Scientist: The target is the Tox-REase-5 domain-containing protein from Gordonia bronchialis.

Target sequence: MIAIGAARFDGRAPDGVLVSTFSGYDPKVTSAGTFTLSWPGTGEMVQRAQTQIRATSDPIRWVFDGKRAADAAVALLRSEGITGIQVVHVPA

Starting antibody Fv: VH: EVQLLESGGGLVQPGGSLRLSCAASGFTFSSYEMSWVRQAPGKGLEWVSAIDDDGDYTYYADSVKGRFTISRDNSKNTLYLQMNSLRAEDTAVYYCVKDLSVISLSDDEYTDSWGRGTTVTVSS VL: QSVLTQPPSVSEAPGQRVTIACSGSSSNIGIHSPSWYQQLPGKAPTLLIYYGNKRPSGVSDRFSGSKSGTSASLAISGLQSEDEADYYCAAPALKTDAFVFGGGTKVTVL

This is the structural model for those sequences.
Amino acid sequence: MIAIGAARFDGRAPDGVLVSTFSGYDPKVTSAGTFTLSWPGTGEMVQRAQTQIRATSDPIRWVFDGKRAADAAVALLRSEGITGIQVVHVPA
Amino acid sequence: EVQLLESGGGLVQPGGSLRLSCAASGFTFSSYEMSWVRQAPGKGLEWVSAIDDDGDYTYYADSVKGRFTISRDNSKNTLYLQMNSLRAEDTAVYYCVKDLSVISLSDDEYTDSWGRGTTVTVSS
Amino acid sequence: QSVLTQPPSVSEAPGQRVTIACSGSSSNIGIHSPSWYQQLPGKAPTLLIYYGNKRPSGVSDRFSGSKSGTSASLAISGLQSEDEADYYCAAPALKTDAFVFGGGTKVTVL
């Protein structure tokens, strides 16, 4: 766990990128390919992204074990105007 | 085009029950979150409940938790709201809503759609 | 009692600009870009603005939205008599109901 102000990260990659990991999010993605706004996890992800972007100019990576969740997270961050977080899918 | 038609409203005494239905057409019903939103006479809009595309996850306003149950039958393209232990403050027009404020992969596809509503009156 | 606070009414002369404030919190508008709904008398609401400032197809560019911190604003420029309606801001929320509406603002064209 790495803390920078209010922001929390699971670690730092060898290249210095701050990393947060997300497991088991695919079931919350609809067949249309998006997270729903009624699920509290959606708002929690946006709040986490905002806190992280405000806390540092260091590169940030979000790592998902599910491809559907990774793609939905890209759409979520775009819809909220959040830039500066790289989203990747890495199978578990 | 998206069409949503609510039914099942009516007059009921406090403590009674009603089941609302919403018949959906014009879109792939099984792909979208569905919601109920209500509006009391002369009042504003209040979100009531939502259900995900396959029915696995449901969400409720605090004012209705434990009394209302949202469900769907994707083989019939129908959304339901079972309302038990009804109170006077549940009196409202109930709207069926497709895809309330969803995050789209494509910006040019987003809009929600609302039915015309069905009226529930809870009165002695 | 509304989680999102709007003025109960605003009015302006035809052709003028009116703005409607929507005041929220760090649990709703502080997280999410809000949407705005128009409700004409006797009708179901229709979406005017999503993602804080985007318009669905068919919505006039006289309607615009903005957000700053925990507050949002809807502007209607070139006010016309057909703009007389109730307007609601709305947002997803944490710590409360998952989706919240403002109390609504009646727009009157003088």
């Amino acid at each position: 766990m790495i803390a920078i102000g209010a922001a929390r990260f699971d670690g730092r990659a060898p290249d210095g990128v701050l990393v947060s990991t997300f497991s088991g999010y695919d079931p919350k993605v609809t067949s249309a390919g998006t997270f729903t706004l009624s699920w509290p996890g959606t708002g929690e992800m946006v709040q986490r992204a905002q806190t992280q972007i405000r806390a540092t100019s260091d590169p940030i990576r979000w790592v998902f074990d599910g491809k559907r969740a990774a793609d939905a997270a890209v759409a979520l961050l775009r819809s909220e105007g959040i830039t500066g977080i790289q989203v990747v899918h890495v199978p578990a | 085009e998206v069409q949503l038609l609510e039914s099942g409203g009516g007059l009921v005494q406090p403590g009674g029950s009603l089941r609302l239905s919403c018949a959906a057409s014009g879109f792939t019903f099984s792909s979208y979150e569905m919601s109920w939103v209500r509006q009391a006479p002369g009042k504003g809009l209040e979100w009531v409940s939502a259900i995900d595309d396959d029915g696995d996850y449901t969400y409720y306003a605090d004012s209705v938790k434990g009394r209302f149950t949202i469900s769907r039958d994707n083989s019939k393209n129908t959304l339901y709201l079972q309302m038990n232990s009804l109170r006077a403050e549940d009196t409202a027009v109930y709207y069926c809503v497709k895809d309330l404020s969803v995050i789209s992969l494509s910006d040019d596809e987003y809009t929600d759609s609302w039915g015309r509503g069905t009226t529930v009156t809870v009165s002695s | 009692q509304s989680v999102l606070t709007q003025p109960p009414s605003v009015s302006e002369a035809p052709g003028q600009r009116v703005t409607i404030a929507c005041s929220g919190s760090s649990s709703n508008i502080g997280i999410h870009s809000p949407s705005w709904y128009q409700q004409l008398p006797g009708k179901a609401p229709t979406l005017l603005i999503y993602y804080g400032n985007k318009r669905p197809s068919g919505v006039s560019d006289r309607f615009s939205g903005s957000k700053s911190g925990t507050s949002a604003s809807l502007a209607i420029s070139g006010l016309q008599s057909e703009d007389e309606a109730d307007y609601y801001c709305a947002a997803p929320a944490l710590k409360t109901d998952a989706f919240v509406f403002g109390g609504g603002t009646k727009v009157t064209v003088l």

All structures and outcomes here come from prediction, not measurement.

Numbering each chain sequentially, with H: for heavy, L: for light and no prefix for the target, what do L:Tyr51→Leu and L:Ala98→Leu do?

Colleague: L:Tyr51 rests against Ser79, and L:Ala98 against Ser38. The pair is predicted to be deleterious. The leucines keep those contacts and L:Leu98 reaches Pro40, but H:Ile103 loses Ala75. Extra bulk at L:98 may shift the fit.

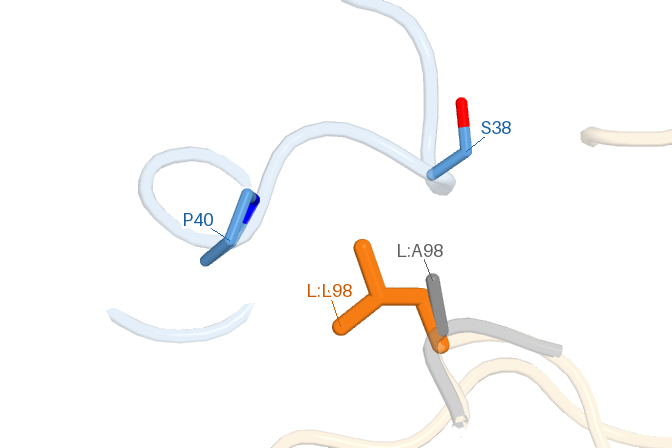
L:Ala98→Leu beside Ser38 and Pro40, with the old side chain gray, the new one orange and target residues blue. Here and below, any dashes link polar atoms that lie close in one sampled model; some don't hold up in repeat predictions, and the text doesn't count them.

Scientist: What about H:Ile103→Gln with H:Ser104→Asp?

Colleague: H:Ile103 lies against Thr34, Leu37, Ala75 and Leu76, while the H:Ser104 backbone hydrogen-bonds to Arg78. The round is predicted to be neutral, and the working design stays. H:Gln103 keeps only Thr34, H:Asp104 has no stable partner, and H:Leu105 loses its backbone bond to Arg78. The contacts don't explain why this costs so little.

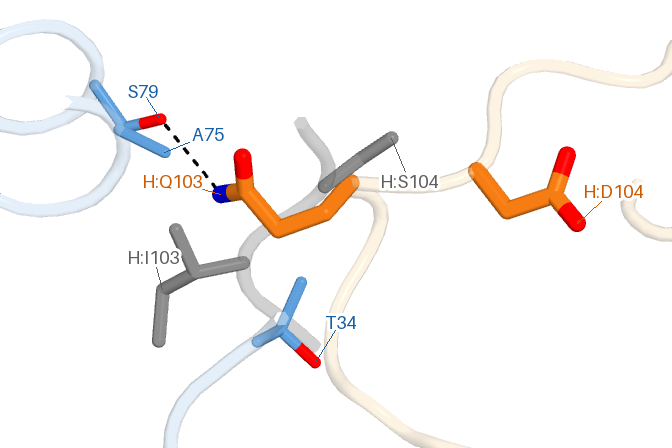
H:Ile103→Gln and H:Ser104→Asp near Thr34, Ala75 and Ser79, with the old binder overlaid on the new pose.

Scientist: And H:Leu105→Trp with L:Ala98→His?

Colleague: H:Leu105 touches Gly33 and bonds to Arg78 through its backbone; L:Ala98 meets Ser38. Predicted affinity is lower. The tryptophan lies against Asp71 and Ala75 instead, while the histidine bonds to the Ser38 backbone and reaches Pro40. These larger rings may displace their loops.

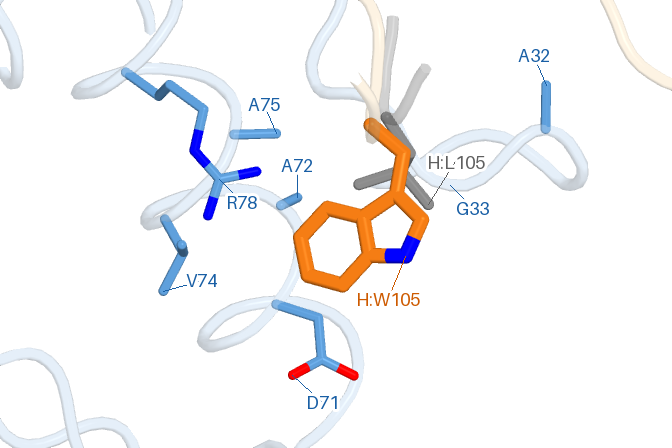
H:Leu105→Trp among Gly33, Asp71, Ala75 and Arg78.

Scientist: How do H:Ser31→Gly and H:Ser101→Ile fare?

Colleague: H:Ser31 grazes the target's Thr30, Ser31 and Ala32, and H:Ser101 contacts Leu37. Together they are predicted to be damaging. The contacts are unchanged and offer no explanation, though glycine could loosen its loop, or branched isoleucine could constrain CDR-H3.

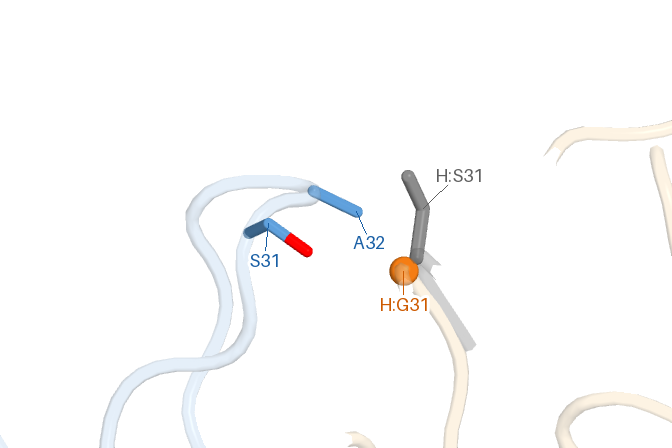
H:Ser31→Gly beside the target's Ser31 and Ala32.

Scientist: What happens with H:Tyr59→Phe and L:Ser26→Trp?

Colleague: H:Tyr59 covers Ser38, Trp39 and Pro40; L:Ser26 only brushes Gln47. Predicted affinity falls. The phenylalanine trades Pro40 for Thr36, and the tryptophan stays peripheral. Despite a new bond from H:Glu33 to the Leu37 backbone, the ring may sit less well without its hydroxyl.

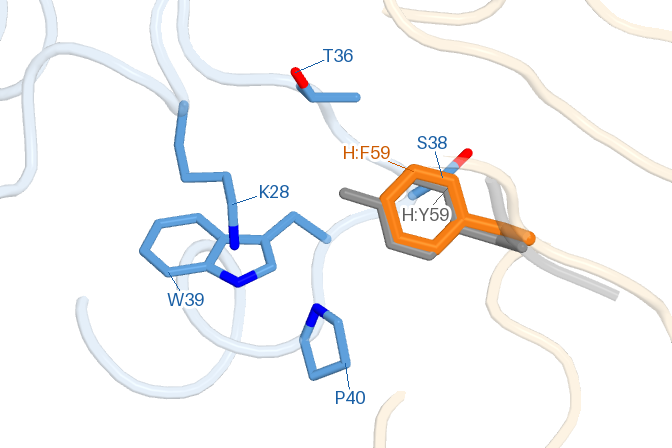
H:Tyr59→Phe near Thr36, Ser38, Trp39 and Pro40.

Scientist: What of H:Glu33→Leu with L:Ile31→Val?

Colleague: H:Glu33 touches Thr36 and hydrogen-bonds to Ser38. L:Ile31 lies along Gly43, Val46 and Gln47, its backbone bonded to Gln50. The pair is predicted to be strongly deleterious, and no reliable binding pose emerges. Leucine cannot match glutamate's polar interactions, and valine would cover less of the helix; either could matter.

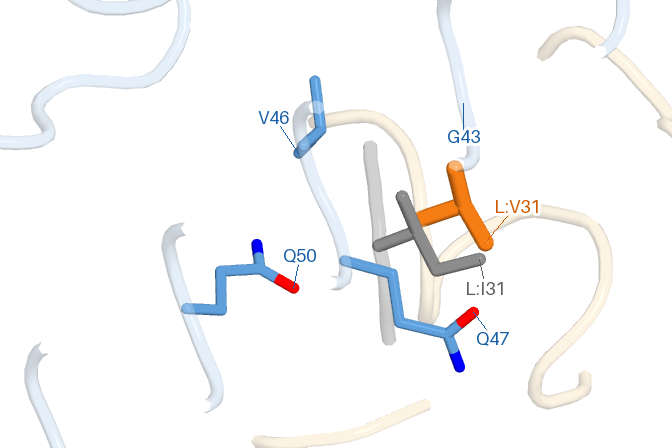
L:Ile31→Val with Gly43, Val46, Gln47 and Gln50.

Scientist: And L:His32→Lys with L:Ser33→Lys?

Colleague: Both original residues hydrogen-bond to Glu80. Predicted affinity is far lower, with the antibody's placement uncertain. Lysines might seem to suit a glutamate, but these long, flexible chains probably cannot reproduce the close bonding of histidine and serine.

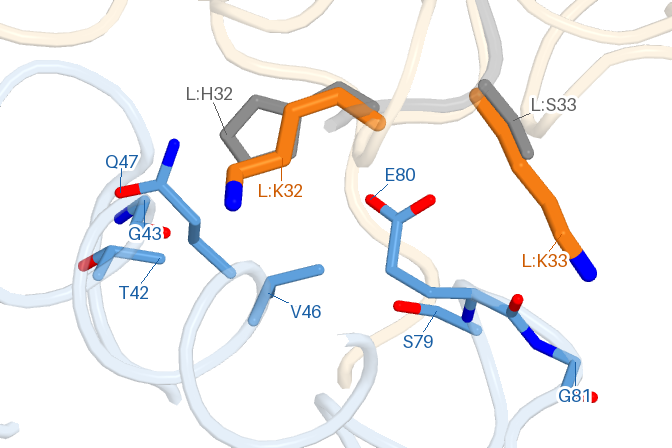
L:His32→Lys and L:Ser33→Lys near Ser79 and Glu80, overlaid on the earlier pose.

Scientist: How about H:Glu33→Val with L:Pro92→Leu?

Colleague: H:Glu33 engages Thr36 and Ser38, and L:Pro92 sits against Leu37. This is predicted to be severely damaging, leaving no dependable complex. Again a hydrophobic residue faces the target's hydroxyls, and removing proline may also reshape CDR-L3.

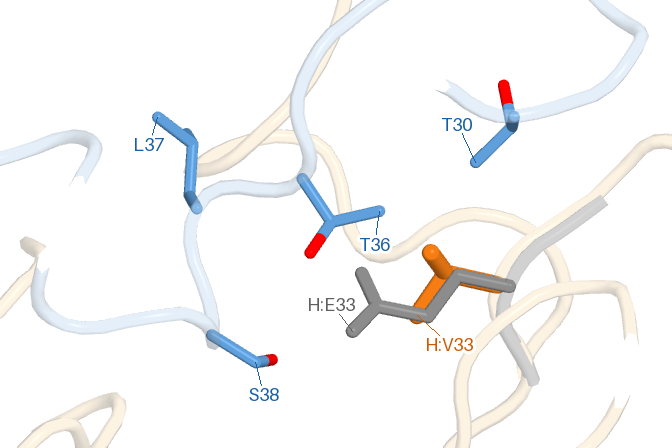
H:Glu33→Val near Thr36, Leu37 and Ser38, overlaid on the earlier pose.

Scientist: What comes of H:Ser101→Leu with H:Asp107→Gly?

Colleague: H:Ser101 contacts Leu37, while H:Asp107 skims Arg78. The round is predicted to be beneficial, and both substitutions enter the working design. Each new residue only grazes that same partner. However, H:Val102 gains Thr34 and Leu37, and H:Ser31 settles against the target's Ser31, while H:Ile103 loses Leu37 and Ala75, and H:Leu105 its Arg78 bond. CDR-H3 seems to reseat, perhaps helped by glycine's flexibility. Since isoleucine at H:101 was in a losing pair, hydrophobicity alone is a doubtful explanation.

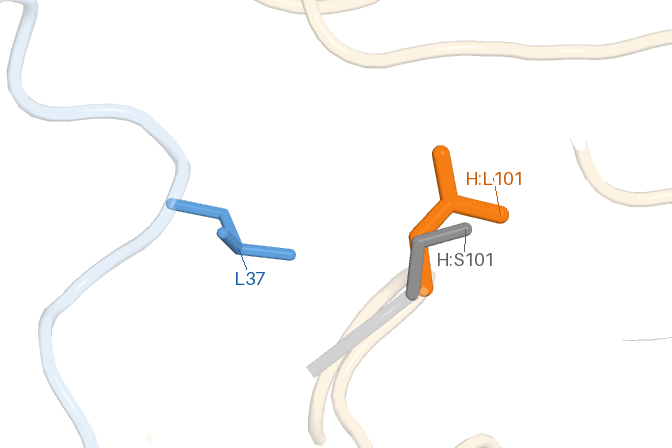
H:Ser101→Leu beside Leu37.

Scientist: From there, what do H:Tyr59→Met and L:Phe99→Ser do?

Colleague: H:Tyr59 now covers Ser38 and Trp39, and L:Phe99 covers Leu37 and Ser38. Predicted affinity drops sharply, and the pose becomes unreliable. Both rings around Ser38 are gone, which probably removes a broad supporting surface.

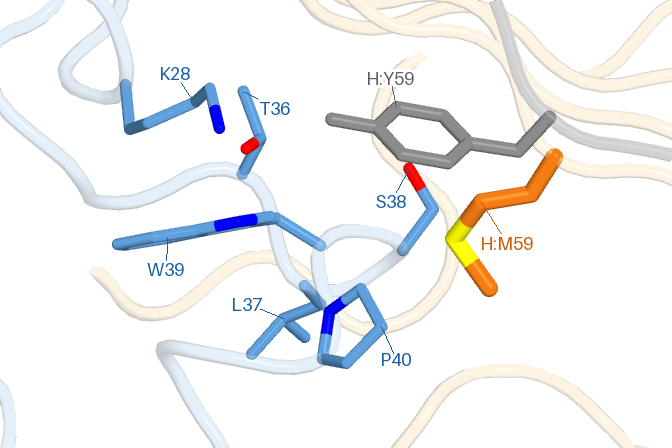
H:Tyr59→Met near Ser38, Trp39 and Pro40, overlaid on the earlier pose.

Scientist: And H:Tyr57→Phe with L:Ala98→Lys?

Colleague: H:Tyr57 leans on Lys28, and L:Ala98 on Ser38. The combination is predicted to be highly deleterious. Both replacements make only glancing contact, and H:Ser31 and H:Tyr32 lose their hold on the target's Ser31 and Ala32, although CDR-H3 gains some packing. Every enlargement of L:Ala98 has accompanied a decline, suggesting limited room, but the tyrosine hydroxyl may matter too.

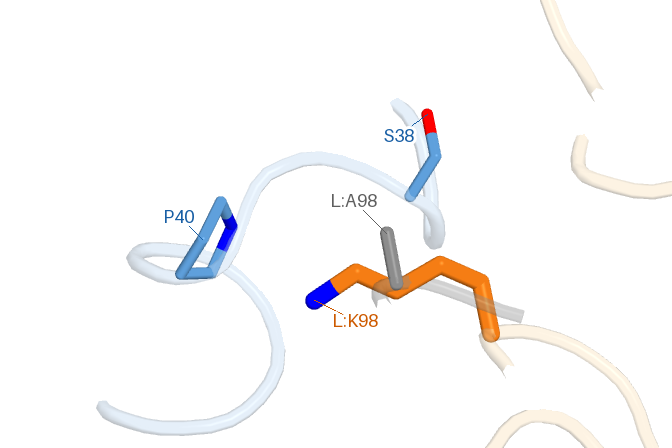
L:Ala98→Lys beside Ser38 and Pro40.

Scientist: What about H:Ala50→Leu with L:Gly30→Ser?

Colleague: H:Ala50 just reaches Ser38, and L:Gly30 just reaches Gln50. Predicted affinity is much lower, without a credible pose. Lightly touching positions can still need small residues: leucine may crowd its neighbours, or the light-chain loop may depend on glycine.

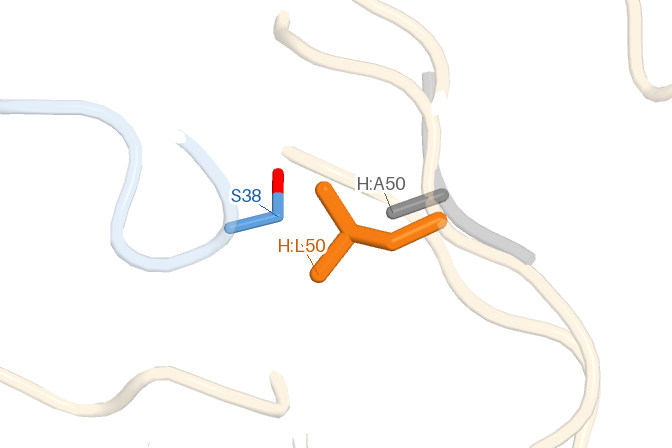
H:Ala50→Leu near Ser38, overlaid on the earlier pose.

Scientist: How do H:Glu33→Tyr and H:Leu105→Lys turn out?

Colleague: H:Glu33 still engages Thr36 and Ser38, while H:Leu105 now lies loosely near Ala32 to Thr34, Asp71 and Ala75. They are predicted to be very damaging, and no trustworthy arrangement appears. With leucine, valine and tyrosine all in such pairs, H:33 probably favors glutamate's shape and polarity, though no round isolates it.

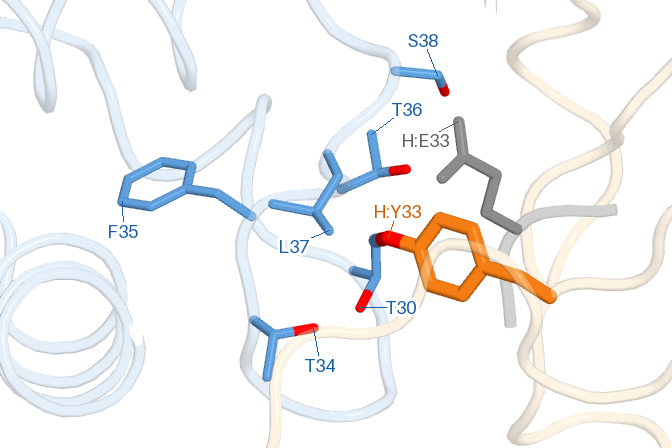
H:Glu33→Tyr near Thr30, Thr36, Leu37 and Ser38.

Scientist: And H:Ala50→Asn with H:Ile103→Thr?

Colleague: H:Ala50 lightly touches Ser38, as H:Ile103 does Thr34. Predicted affinity falls steeply, and the pose is again uncertain. Polar glutamine was tolerated at H:103 earlier, whereas both larger residues at H:50 accompany a collapse, so crowding there is the likelier cause.

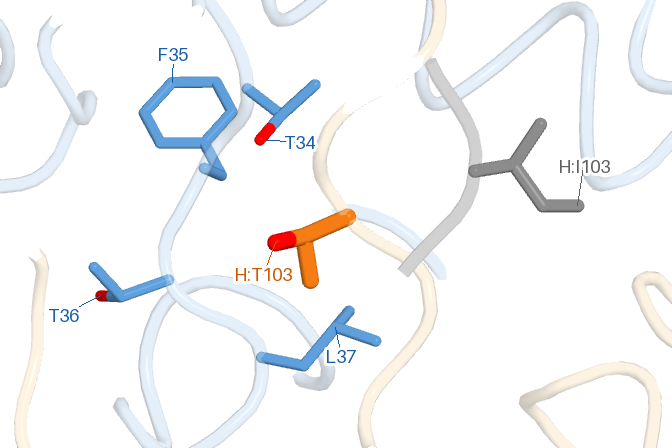
H:Ile103→Thr near Thr34, Phe35 and Leu37, overlaid on the earlier pose.

Scientist: What happens with H:Tyr32→Glu and L:Tyr51→Glu?

Colleague: H:Tyr32 rests on Ala32, and L:Tyr51 touches and hydrogen-bonds to Ser79. The pair is predicted to be advantageous, and the working design takes both. L:Glu51 still contacts Ser79 and forms a salt bridge with Arg78, while H:Glu32 has no lasting partner. H:Ile103 settles against Thr34, Leu37 and Ala75, although H:Ser31 loses contacts and H:Glu33 its Ser38 bond. The salt bridge is a plausible source of the gain, offering a charge that neither tyrosine nor leucine could.

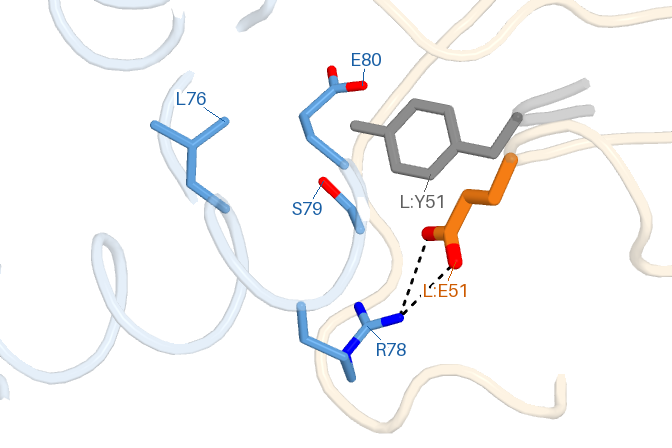
L:Tyr51→Glu with Leu76, Arg78, Ser79 and Glu80.

Scientist: What about H:Tyr59→Arg with L:Glu51→Gln?

Colleague: H:Tyr59 covers Ser38 and Trp39, and L:Glu51 pairs with Arg78 beside Ser79. This is predicted to be strongly deleterious. Glutamine keeps Ser79 but loses the salt bridge, and the H:Ser104 bond to Arg78 goes too. Arginine bonds to the Ser38 backbone but gives up Trp39, while H:Tyr57 moves from Lys28 to Trp39. New bonds from H:Glu33 don't compensate. Both the lost charge pair and the lost ring probably contribute.

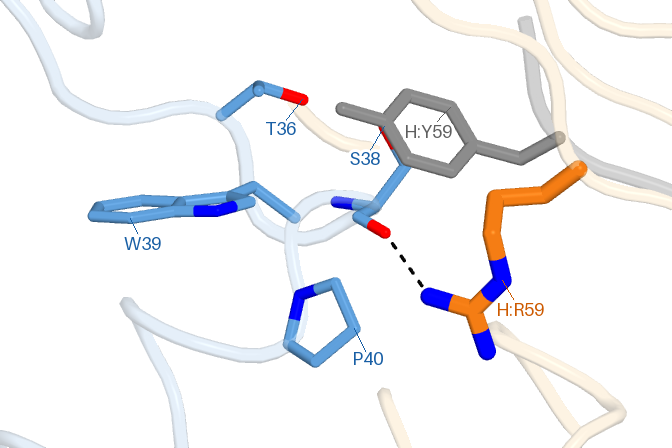
H:Tyr59→Arg near Thr36, Ser38, Trp39 and Pro40.

Scientist: Which design is best overall?

Colleague: The one carrying H:Ser101→Leu, H:Asp107→Gly, H:Tyr32→Glu and L:Tyr51→Glu. Its predicted affinity is far higher than the starting design's, and its interface is modelled confidently.

Its sequence is: VH: EVQLLESGGGLVQPGGSLRLSCAASGFTFSSEEMSWVRQAPGKGLEWVSAIDDDGDYTYYADSVKGRFTISRDNSKNTLYLQMNSLRAEDTAVYYCVKDLLVISLSGDEYTDSWGRGTTVTVSS VL: QSVLTQPPSVSEAPGQRVTIACSGSSSNIGIHSPSWYQQLPGKAPTLLIYEGNKRPSGVSDRFSGSKSGTSASLAISGLQSEDEADYYCAAPALKTDAFVFGGGTKVTVL

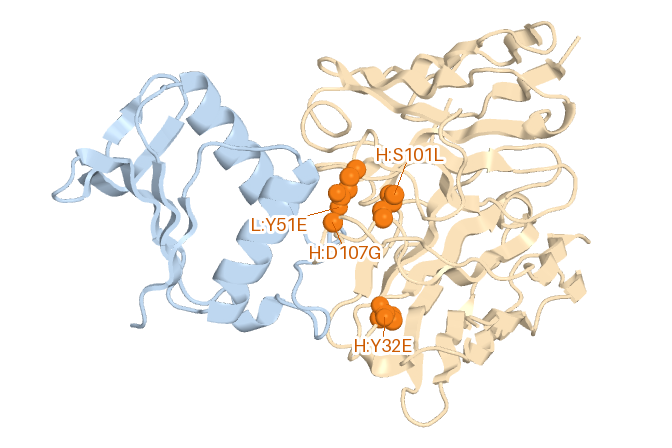
The whole final complex, with the target pale blue, the binder pale orange and side chains that differ from the start as orange spheres.

Scientist: So what does this target want from a binder?

Colleague: The predictions favor close coverage of the Thr34 to Trp39 loop: glutamate at H:33 against Thr36, aromatic H:Tyr59 and L:Phe99 around Ser38, and L:Pro92 beside Leu37. H:Ile103 spans that loop and the helix at Ala75 and Leu76, though it seems more replaceable.

On that helix, they favor an acid at L:51 for Arg78 and the compact hydrogen-bonding pair L:His32 and L:Ser33 for Glu80. Hydrophobic L:Ile31 and L:Leu94 meet the other helix, from Pro40 to Val46, while H:Asp53 bonds to the target's Ser31 and H:Tyr57 to Lys28.

They disfavor enlarging H:Ala50 or L:Ala98, replacing H:Glu33 or H:Tyr59, crowding Glu80 with lysines and neutralizing L:Glu51. Because substitutions always come in pairs here, each single-position preference remains an inference.